The binder covered a largely helical surface of a globin from Rhodanobacteraceae, taking in the target's N-terminus, a hydrophobic patch bordered by charged side chains, and a neighbouring group of glutamines and aromatic residues.

Target sequence: MNLSPQDKELLRRIDEVLHYRWDPIGVAGVPQASDEYESYVPQVFQLLKGTVDGKDVADYLNWLGTEHIGMGSDPSRDAEVVEALLRWRNHLLE

Starting 83-residue minibinder: QSFSDEDDEILEKIIDEYEEDWEQNVQLIVVLDDDDYFVIFLAYKSKEDATYLLTKYAEKFPNIKLVENIFNYIVRIRIPKQQ

Here is the predicted structure of the unmutated complex.
């Protein structure tokens, strides 16, 4: 396994974005919940590396928020999150 | 910024020790930077491969769990950092 330093930083930024900007449960700033979304980071990373426009990342976030976590759909939040994730990917990997 | 070259070096040694076994049929090995833990994710296509890893390493890594995903099966290992 060979992760570049840029990949490792991207993984950390994904975790931060999920925790502070996506945060469908509303646990941002709660120290005991700091790992609430970390298990989703690998799949977001995989999709983010391969996506052209972020649609598959947005679809995954919607599935997580609705089917997995059980909250309502929030496409506007998901779109803002995907935009932030794409900016991080492009900054770190281009 | 990455927060410790020392932590990166320790994590690489851990992964190097087990990598030959972990890479069998693995889709992805990724790590997450955390203040208190080394966090390692191993993604497998088959539940059998993920369950094998979970079972084999449960005693060595007490904080190991299987996370089911719509695309794959992810084994998460959290290893406490010293101090």
């Amino acid at each position: 396994m060979n992760l570049s330093p840029q990949d490792k930083e991207l993984l950390r930024r994904i975790d931060e974005v999920l925790h502070y900007r996506w945060d469908p449960i509303g646990v941002a700033g709660v120290p005991q919940a700091s790992d609430e979304y970390e298990s989703y980071v690998p799949q977001v990373f995989q999709l983010l590396k391969g996506t052209v426009d972020g649609k598959d990342v947005a679809d995954y976030l919607n599935w997580l928020g609705t089917e997995h976590i059980g909250m309502g759909s929030d496409p506007s939040r998901d779109a803002e999150v995907v935009e932030a994730l794409l900016r991080w990917r492009n900054h770190l990997l281009e | 910024q990455s927060f410790s070259d020392e932590d990166d070096e320790i994590l690489e040694k851990i992964i190097d020790e087990y990598e030959e076994d972990w890479e069998q049929n693995v889709q992805l090995i990724v790590v997450l930077d955390d203040d208190d833990y080394f966090v390692i994710f191993l993604a497998y296509k088959s539940k059998e491969d993920a369950t094998y890893l979970l079972t084999k390493y449960a005693e060595k890594f007490p904080n190991i769990k299987l996370v089911e995903n719509i695309f794959n099966y992810i084994v998460r290992i959290r290893i406490p950092k010293q101090q």

All structures and binding outcomes were computational predictions, and none was measured. Each candidate was built from and compared with the baseline, the best design up to that point. Residues belong to the binder unless identified as the target's.

## Candidate 1: Asp33

Glutamate went in place of Asp33, which lay against target Arg12. The modelled interaction held steady, and the baseline stayed. Glu33 formed a salt bridge with that arginine, perhaps too exposed to add much.

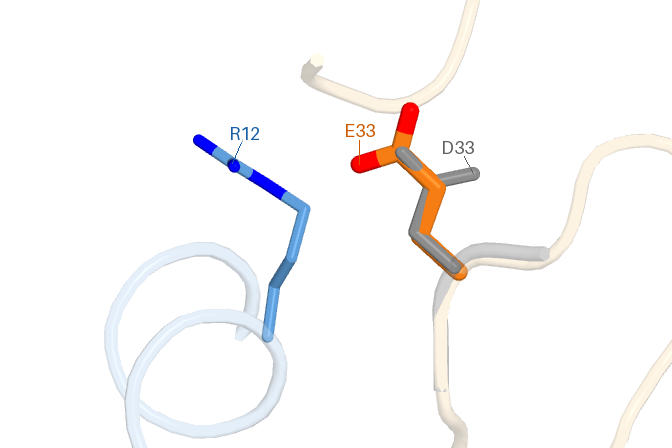
Glutamate (orange) in place of Asp33 (gray), with target Arg12 (blue). Here and below, any dashes link polar atoms that lie close in one sampled model; some don't hold up in repeat predictions, and the text doesn't count them.

## Candidate 2: Asn72

Tyrosine was tried in place of Asn72, a loop residue hydrogen-bonded to target Gln43. The modelled interaction became far weaker, and the swap was dropped. No reliable complex emerged, so crowding by the ring was only a possible explanation.

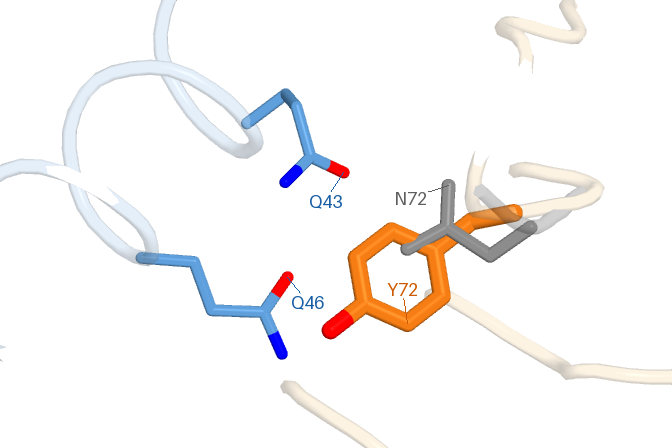
Tyrosine in place of Asn72, overlaid on the earlier pose, with target Gln43 and Gln46.

## Candidate 3: Ile74

On strand 4, tryptophan went in place of Ile74, which touched target Pro42. This strengthened the modelled interaction and became the baseline. Trp74 kept the proline contact while also packing against and hydrogen-bonding to target Gln43, suggesting that a broad ring with a donor suited this partly polar spot.

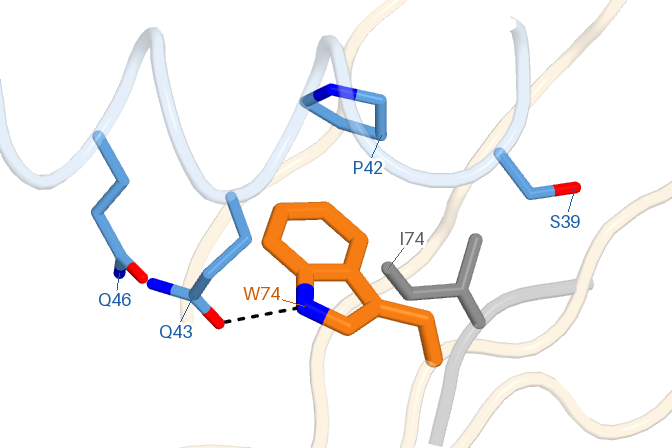
Tryptophan in place of Ile74, with target Ser39, Pro42, Gln43 and Gln46.

## Candidate 4: Arg76

Lysine was put in place of Arg76, which by then only grazed target Glu38 and Ser39. The modelled interaction grew stronger, and the swap was kept. Lys76 made a salt bridge to that glutamate and a hydrogen bond to the serine, probably because its smaller charged tip fitted better.

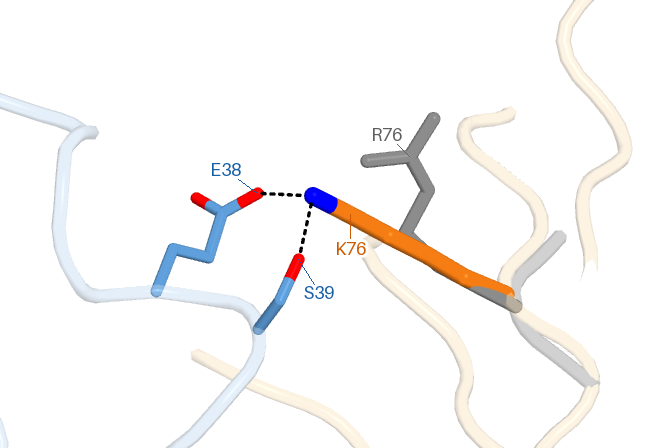
Lysine in place of Arg76, with target Glu38 and Ser39.

## Candidate 5: Phe41, Asn72, Lys76

This candidate had methionine in place of Phe41, phenylalanine in place of Asn72 and leucine in place of Lys76. Together the old residues contacted target Glu38, Ser39, Pro42, Gln43 and Gln46. A far weaker modelled interaction ruled it out. The binder could not be placed reliably; removing polar groups may have hurt, but no swap was isolated.

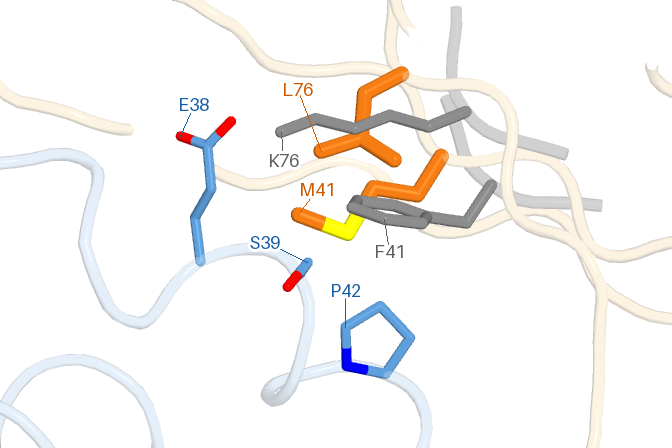
Methionine in place of Phe41 and leucine in place of Lys76, with target Glu38, Ser39 and Pro42.

## Candidate 6: Ser4

Proline went in place of Ser4, a loop residue without lasting target contact. The modelled interaction weakened, so serine stayed. Proline made no stable contact either, but a salt bridge Asp33 had acquired with target Arg12 disappeared, possibly an indirect effect of stiffening the loop.

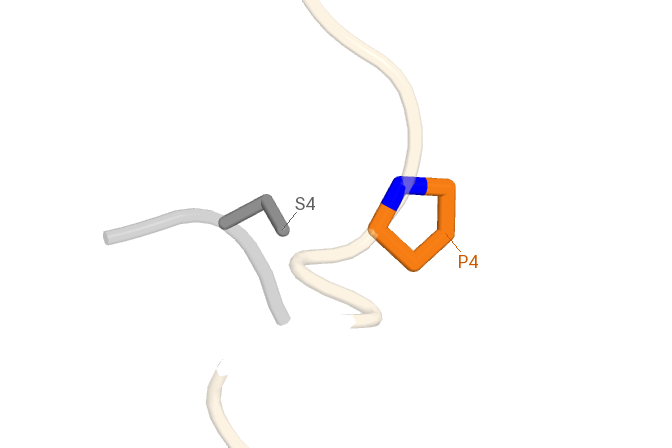
Proline in place of Ser4, with the old binder overlaid on the new pose.

## Candidate 7: Asn69

Aspartate was tried in place of Asn69, a loop residue that hydrogen-bonded to target Gln43 and Tyr60 and touched target Trp63. Little changed in the modelled interaction, and the baseline stood. Asp69 kept the packing and the bond to the tyrosine, which apparently sufficed.

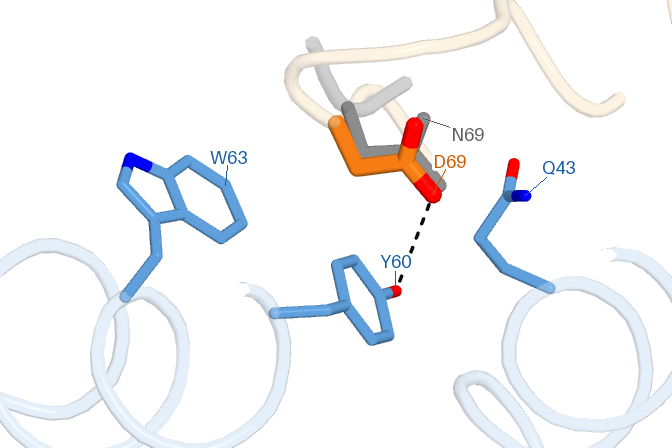
Aspartate in place of Asn69, with target Gln43, Tyr60 and Trp63.

## Candidate 8: Ser2, Asp33, Asp34, Ile70

Leucine went in place of Ser2, glutamate in place of Asp33, and lysine in place of both Asp34 and Ile70. Ser2 had brushed target Arg12, Asp33's salt-bridge partner; Asp34 sat near target Glu38, and Ile70 touched target Trp63. The modelled interaction became far stronger, and all four swaps were carried forward.

Lys34 formed salt bridges with target Asp15 and Glu38 and hydrogen-bonded to the backbone of target Ser34. Leu2 reached target Pro5 and Lys8, Glu33 kept the bridge, and Lys70 lost contact. Turning repulsion into attraction at position 34 was a plausible cause, though not tested alone.

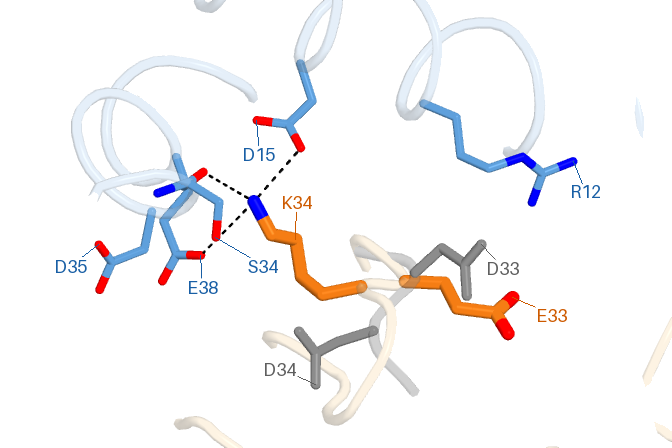
Lysine in place of Asp34 and glutamate in place of Asp33, with target Arg12, Asp15, Ser34 and Glu38.

## Candidate 9: Val39

Glycine was put in place of Val39, which skimmed target Glu38. The modelled interaction was weaker, and valine was retained. Gly39 had no persistent contact; with so little packing lost, the cost may have come from loosening strand 2.

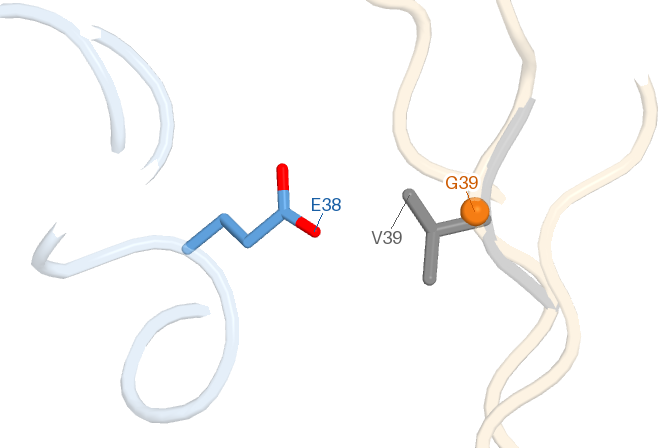
Glycine in place of Val39, with target Glu38.

## Candidate 10: Glu6, Gln27, Phe71

Tyrosine went in place of both Glu6 and Phe71, and glutamate in place of Gln27. Only Phe71 had regular contacts, with target Gln43, Leu47 and Tyr60. A stronger modelled interaction made this the baseline. Tyr71 preserved those contacts, Glu27 stayed off the target, and Tyr6 lay against target Lys8. That added packing may have helped, but the swaps' contributions could not be separated.

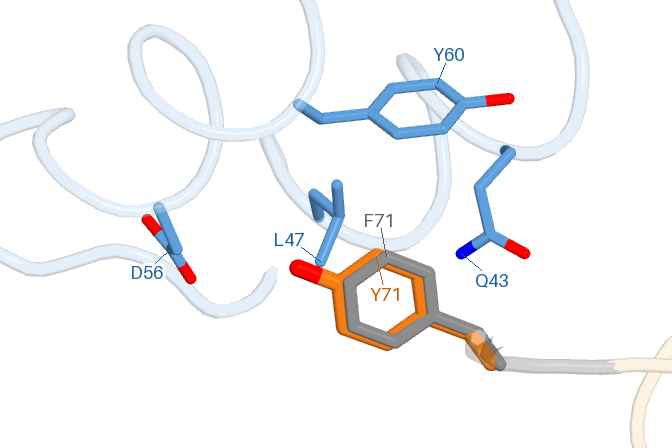
Tyrosine in place of Phe71, with target Gln43, Leu47, Asp56 and Tyr60.

## Candidate 11: Glu19

On helix 1, arginine went in place of Glu19, which touched target Met1 and hydrogen-bonded to its backbone. The modelled interaction was about the same, and glutamate stayed. Arg19 made no lasting contact, suggesting that this link was dispensable.

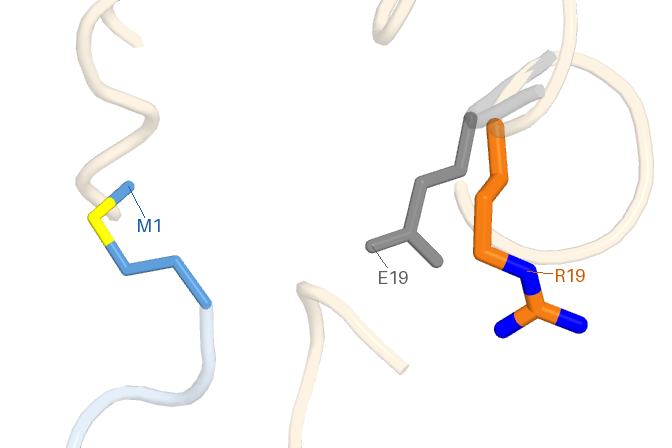
Arginine in place of Glu19, with target Met1.

## Candidate 12: Phe41

Glycine was tried in place of Phe41, which rested on target Ser39 and Pro42. This weakened the modelled interaction and was not kept. Gly41 reached neither residue, probably leaving a gap and a more flexible strand.

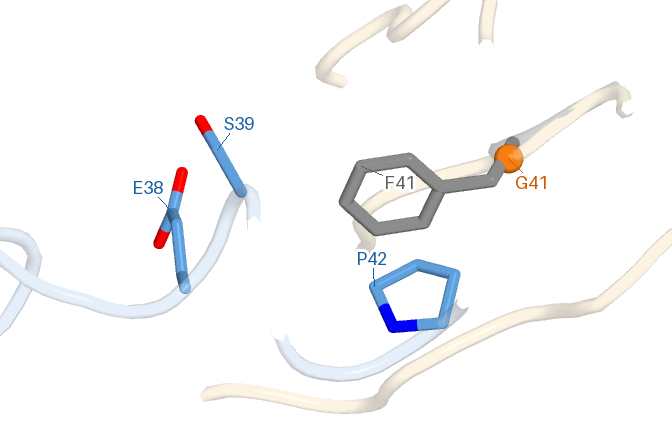
Glycine in place of Phe41, with target Glu38, Ser39 and Pro42.

## Candidate 13: Asn69

Serine went in place of Asn69, which contacted target Gln43, Tyr60 and Trp63. With the modelled interaction essentially unchanged, the baseline remained. Ser69 hydrogen-bonded to the glutamine but not the tyrosine, the reverse of aspartate, so neither bond seemed individually essential.

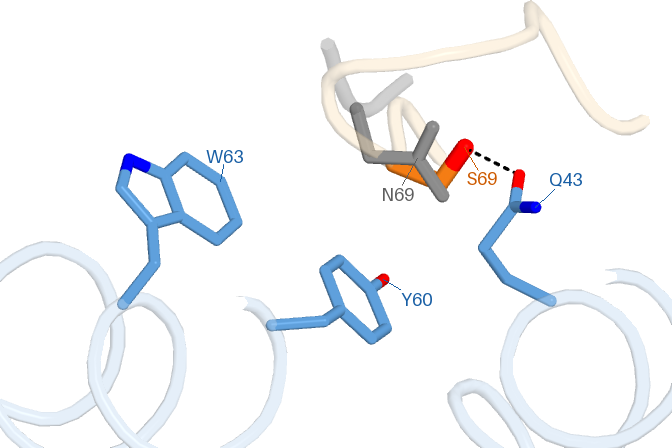
Serine in place of Asn69, with target Gln43, Tyr60 and Trp63.

## Candidate 14: Glu19, Lys34, Tyr37, Phe41

The swaps were alanine in place of Glu19, glutamate in place of Lys34, phenylalanine in place of Tyr37 and leucine in place of Phe41. The old residues engaged target Met1, Asp15, Ser34, Glu38, Ser39 and Pro42. The modelled interaction weakened sharply, and the set was discarded. No dependable arrangement was predicted. Likely contributors were repulsion between Glu34 and the target's acids, and removal of the Tyr37 hydroxyl, a hydrogen-bond partner for target Glu38.

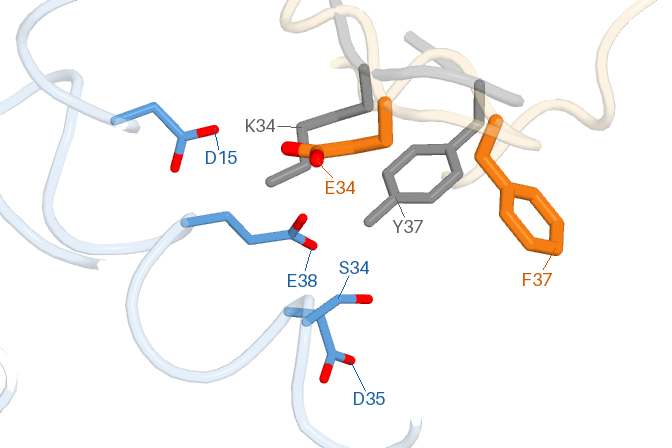
Glutamate in place of Lys34 and phenylalanine in place of Tyr37, with target Asp15, Ser34, Asp35 and Glu38.

## Candidate 15: Ile29, Lys34, Tyr71

Glycine went in place of Ile29, valine in place of Lys34 and leucine in place of Tyr71. Their target partners had included, respectively, Met1, the Asp15–Glu38 pair and Tyr60. The modelled interaction came out weaker, leaving the baseline intact. Gly29 and Val34 scarcely reached the target, and Leu71 lost touch with target Tyr60; any of these losses could have mattered.

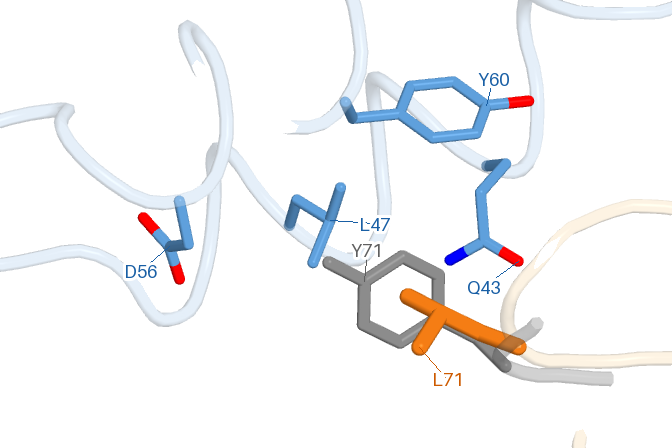
Leucine in place of Tyr71, with target Gln43, Leu47, Asp56 and Tyr60.

## Candidate 16: Glu19

Methionine was put in place of Glu19, the hydrogen-bond partner of target Met1. The modelled interaction hardly moved, and the swap was not adopted. Met19 offered packing alone, again implying that the bond mattered little.

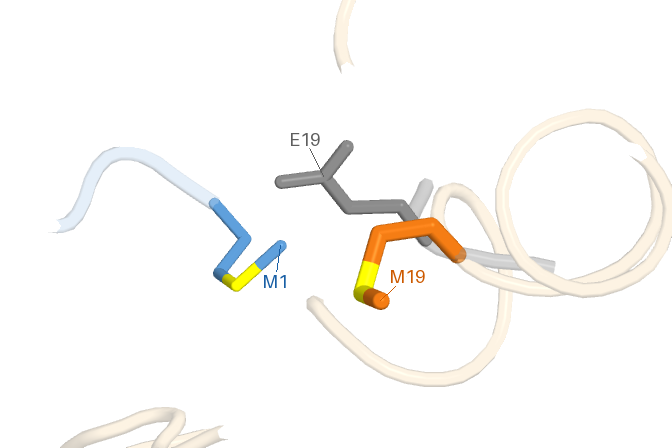
Methionine in place of Glu19, with target Met1.

## Candidate 17: Leu28

Glutamine went in place of Leu28, which leaned on target Gln46. The modelled interaction stayed level, and leucine remained. Gln28 hydrogen-bonded to the same residue, apparently an even trade for the packing.

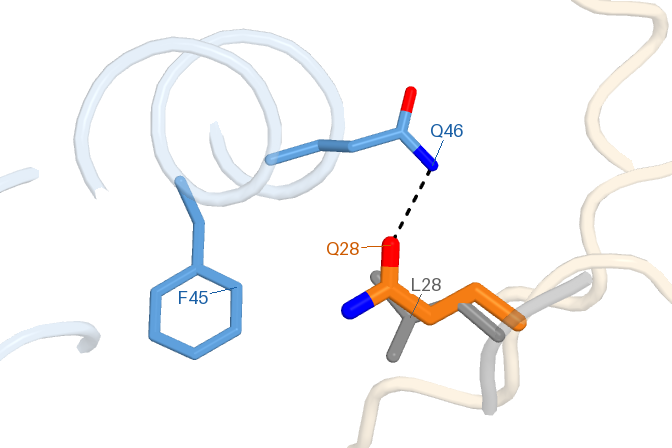
Glutamine in place of Leu28, with target Phe45 and Gln46.

## Candidate 18: Leu32

On strand 1, glutamate went in place of Leu32, which nestled against target Leu11, Asp15 and Val41. The modelled interaction was much weaker, and the swap was rejected. Glu32 lost contact with target Leu11 and brought negative charge beside target Asp15, probably adding repulsion to poorer hydrophobic packing.

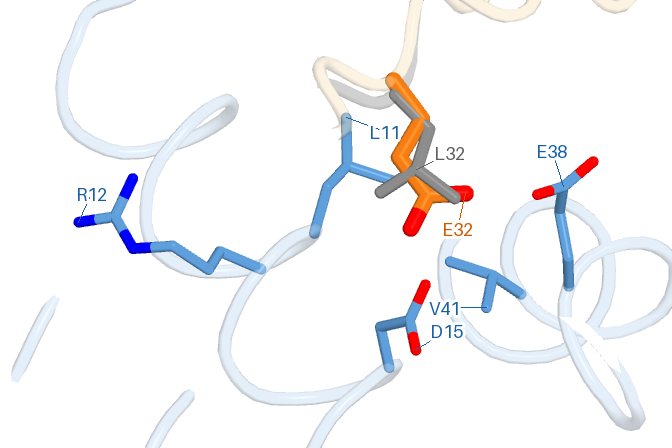
Glutamate in place of Leu32, with target Leu11, Asp15 and Val41.

## Candidate 19: Glu19, Leu32, Lys34, Lys76

This candidate had methionine in place of Glu19, glutamate in place of both Leu32 and Lys34, and arginine in place of Lys76. The old contacts included target Met1, Leu11, Asp15 and Glu38. A far weaker modelled interaction left the baseline unchanged. No trustworthy complex was obtained. Glu32 had been very costly alone, and Glu34 plausibly added repulsion.

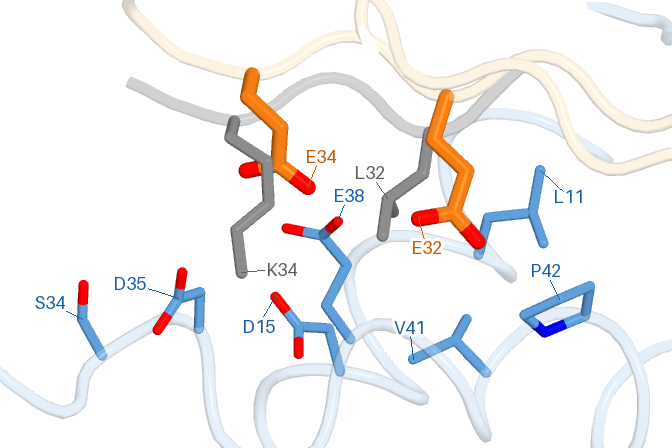
Glutamate in place of Leu32 and Lys34, with target Leu11, Asp15, Glu38 and Val41.

## The resulting design

Candidate 10 was the best overall, with a modelled interaction far stronger than the starting design's. It carried Leu2, Tyr6, Glu27, Glu33, Lys34, Lys70, Tyr71, Trp74 and Lys76.

Final sequence: QLFSDYDDEILEKIIDEYEEDWEQNVELIVVLEKDDYFVIFLAYKSKEDATYLLTKYAEKFPNIKLVENKYNYWVKIRIPKQQ

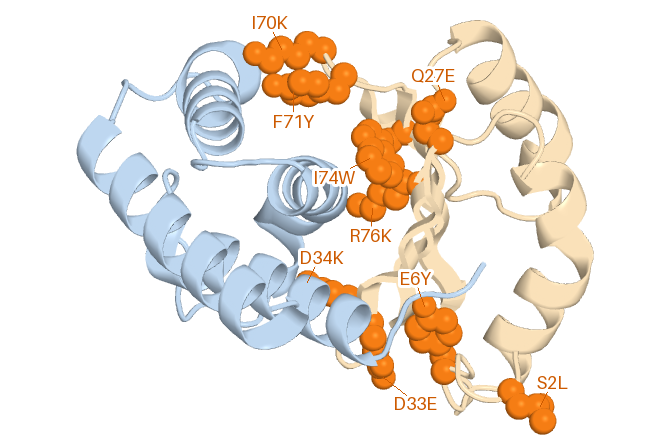
The final complex, with the target pale blue, the binder pale orange and changed side chains as orange spheres.

The predictions favored a hydrophobic centre, with Val30, Leu32 and Phe41 covering target Leu11, Val41, Pro42 and Phe45. Beside it, they favored positive side chains (Lys34, Lys76 and Arg78) facing target Asp15, Asp35 and Glu38, although only position 76 was tested alone. Around target Gln43, the preferred design combined tryptophan at 74, a small polar residue at 72 and an aromatic ring at 71. Positions 19, 28, 33 and 69 tolerated the single swaps tried. The predictions argued against tyrosine at 72, proline at 4, glycine at 39 or 41, and negative charge at 32 and probably 34.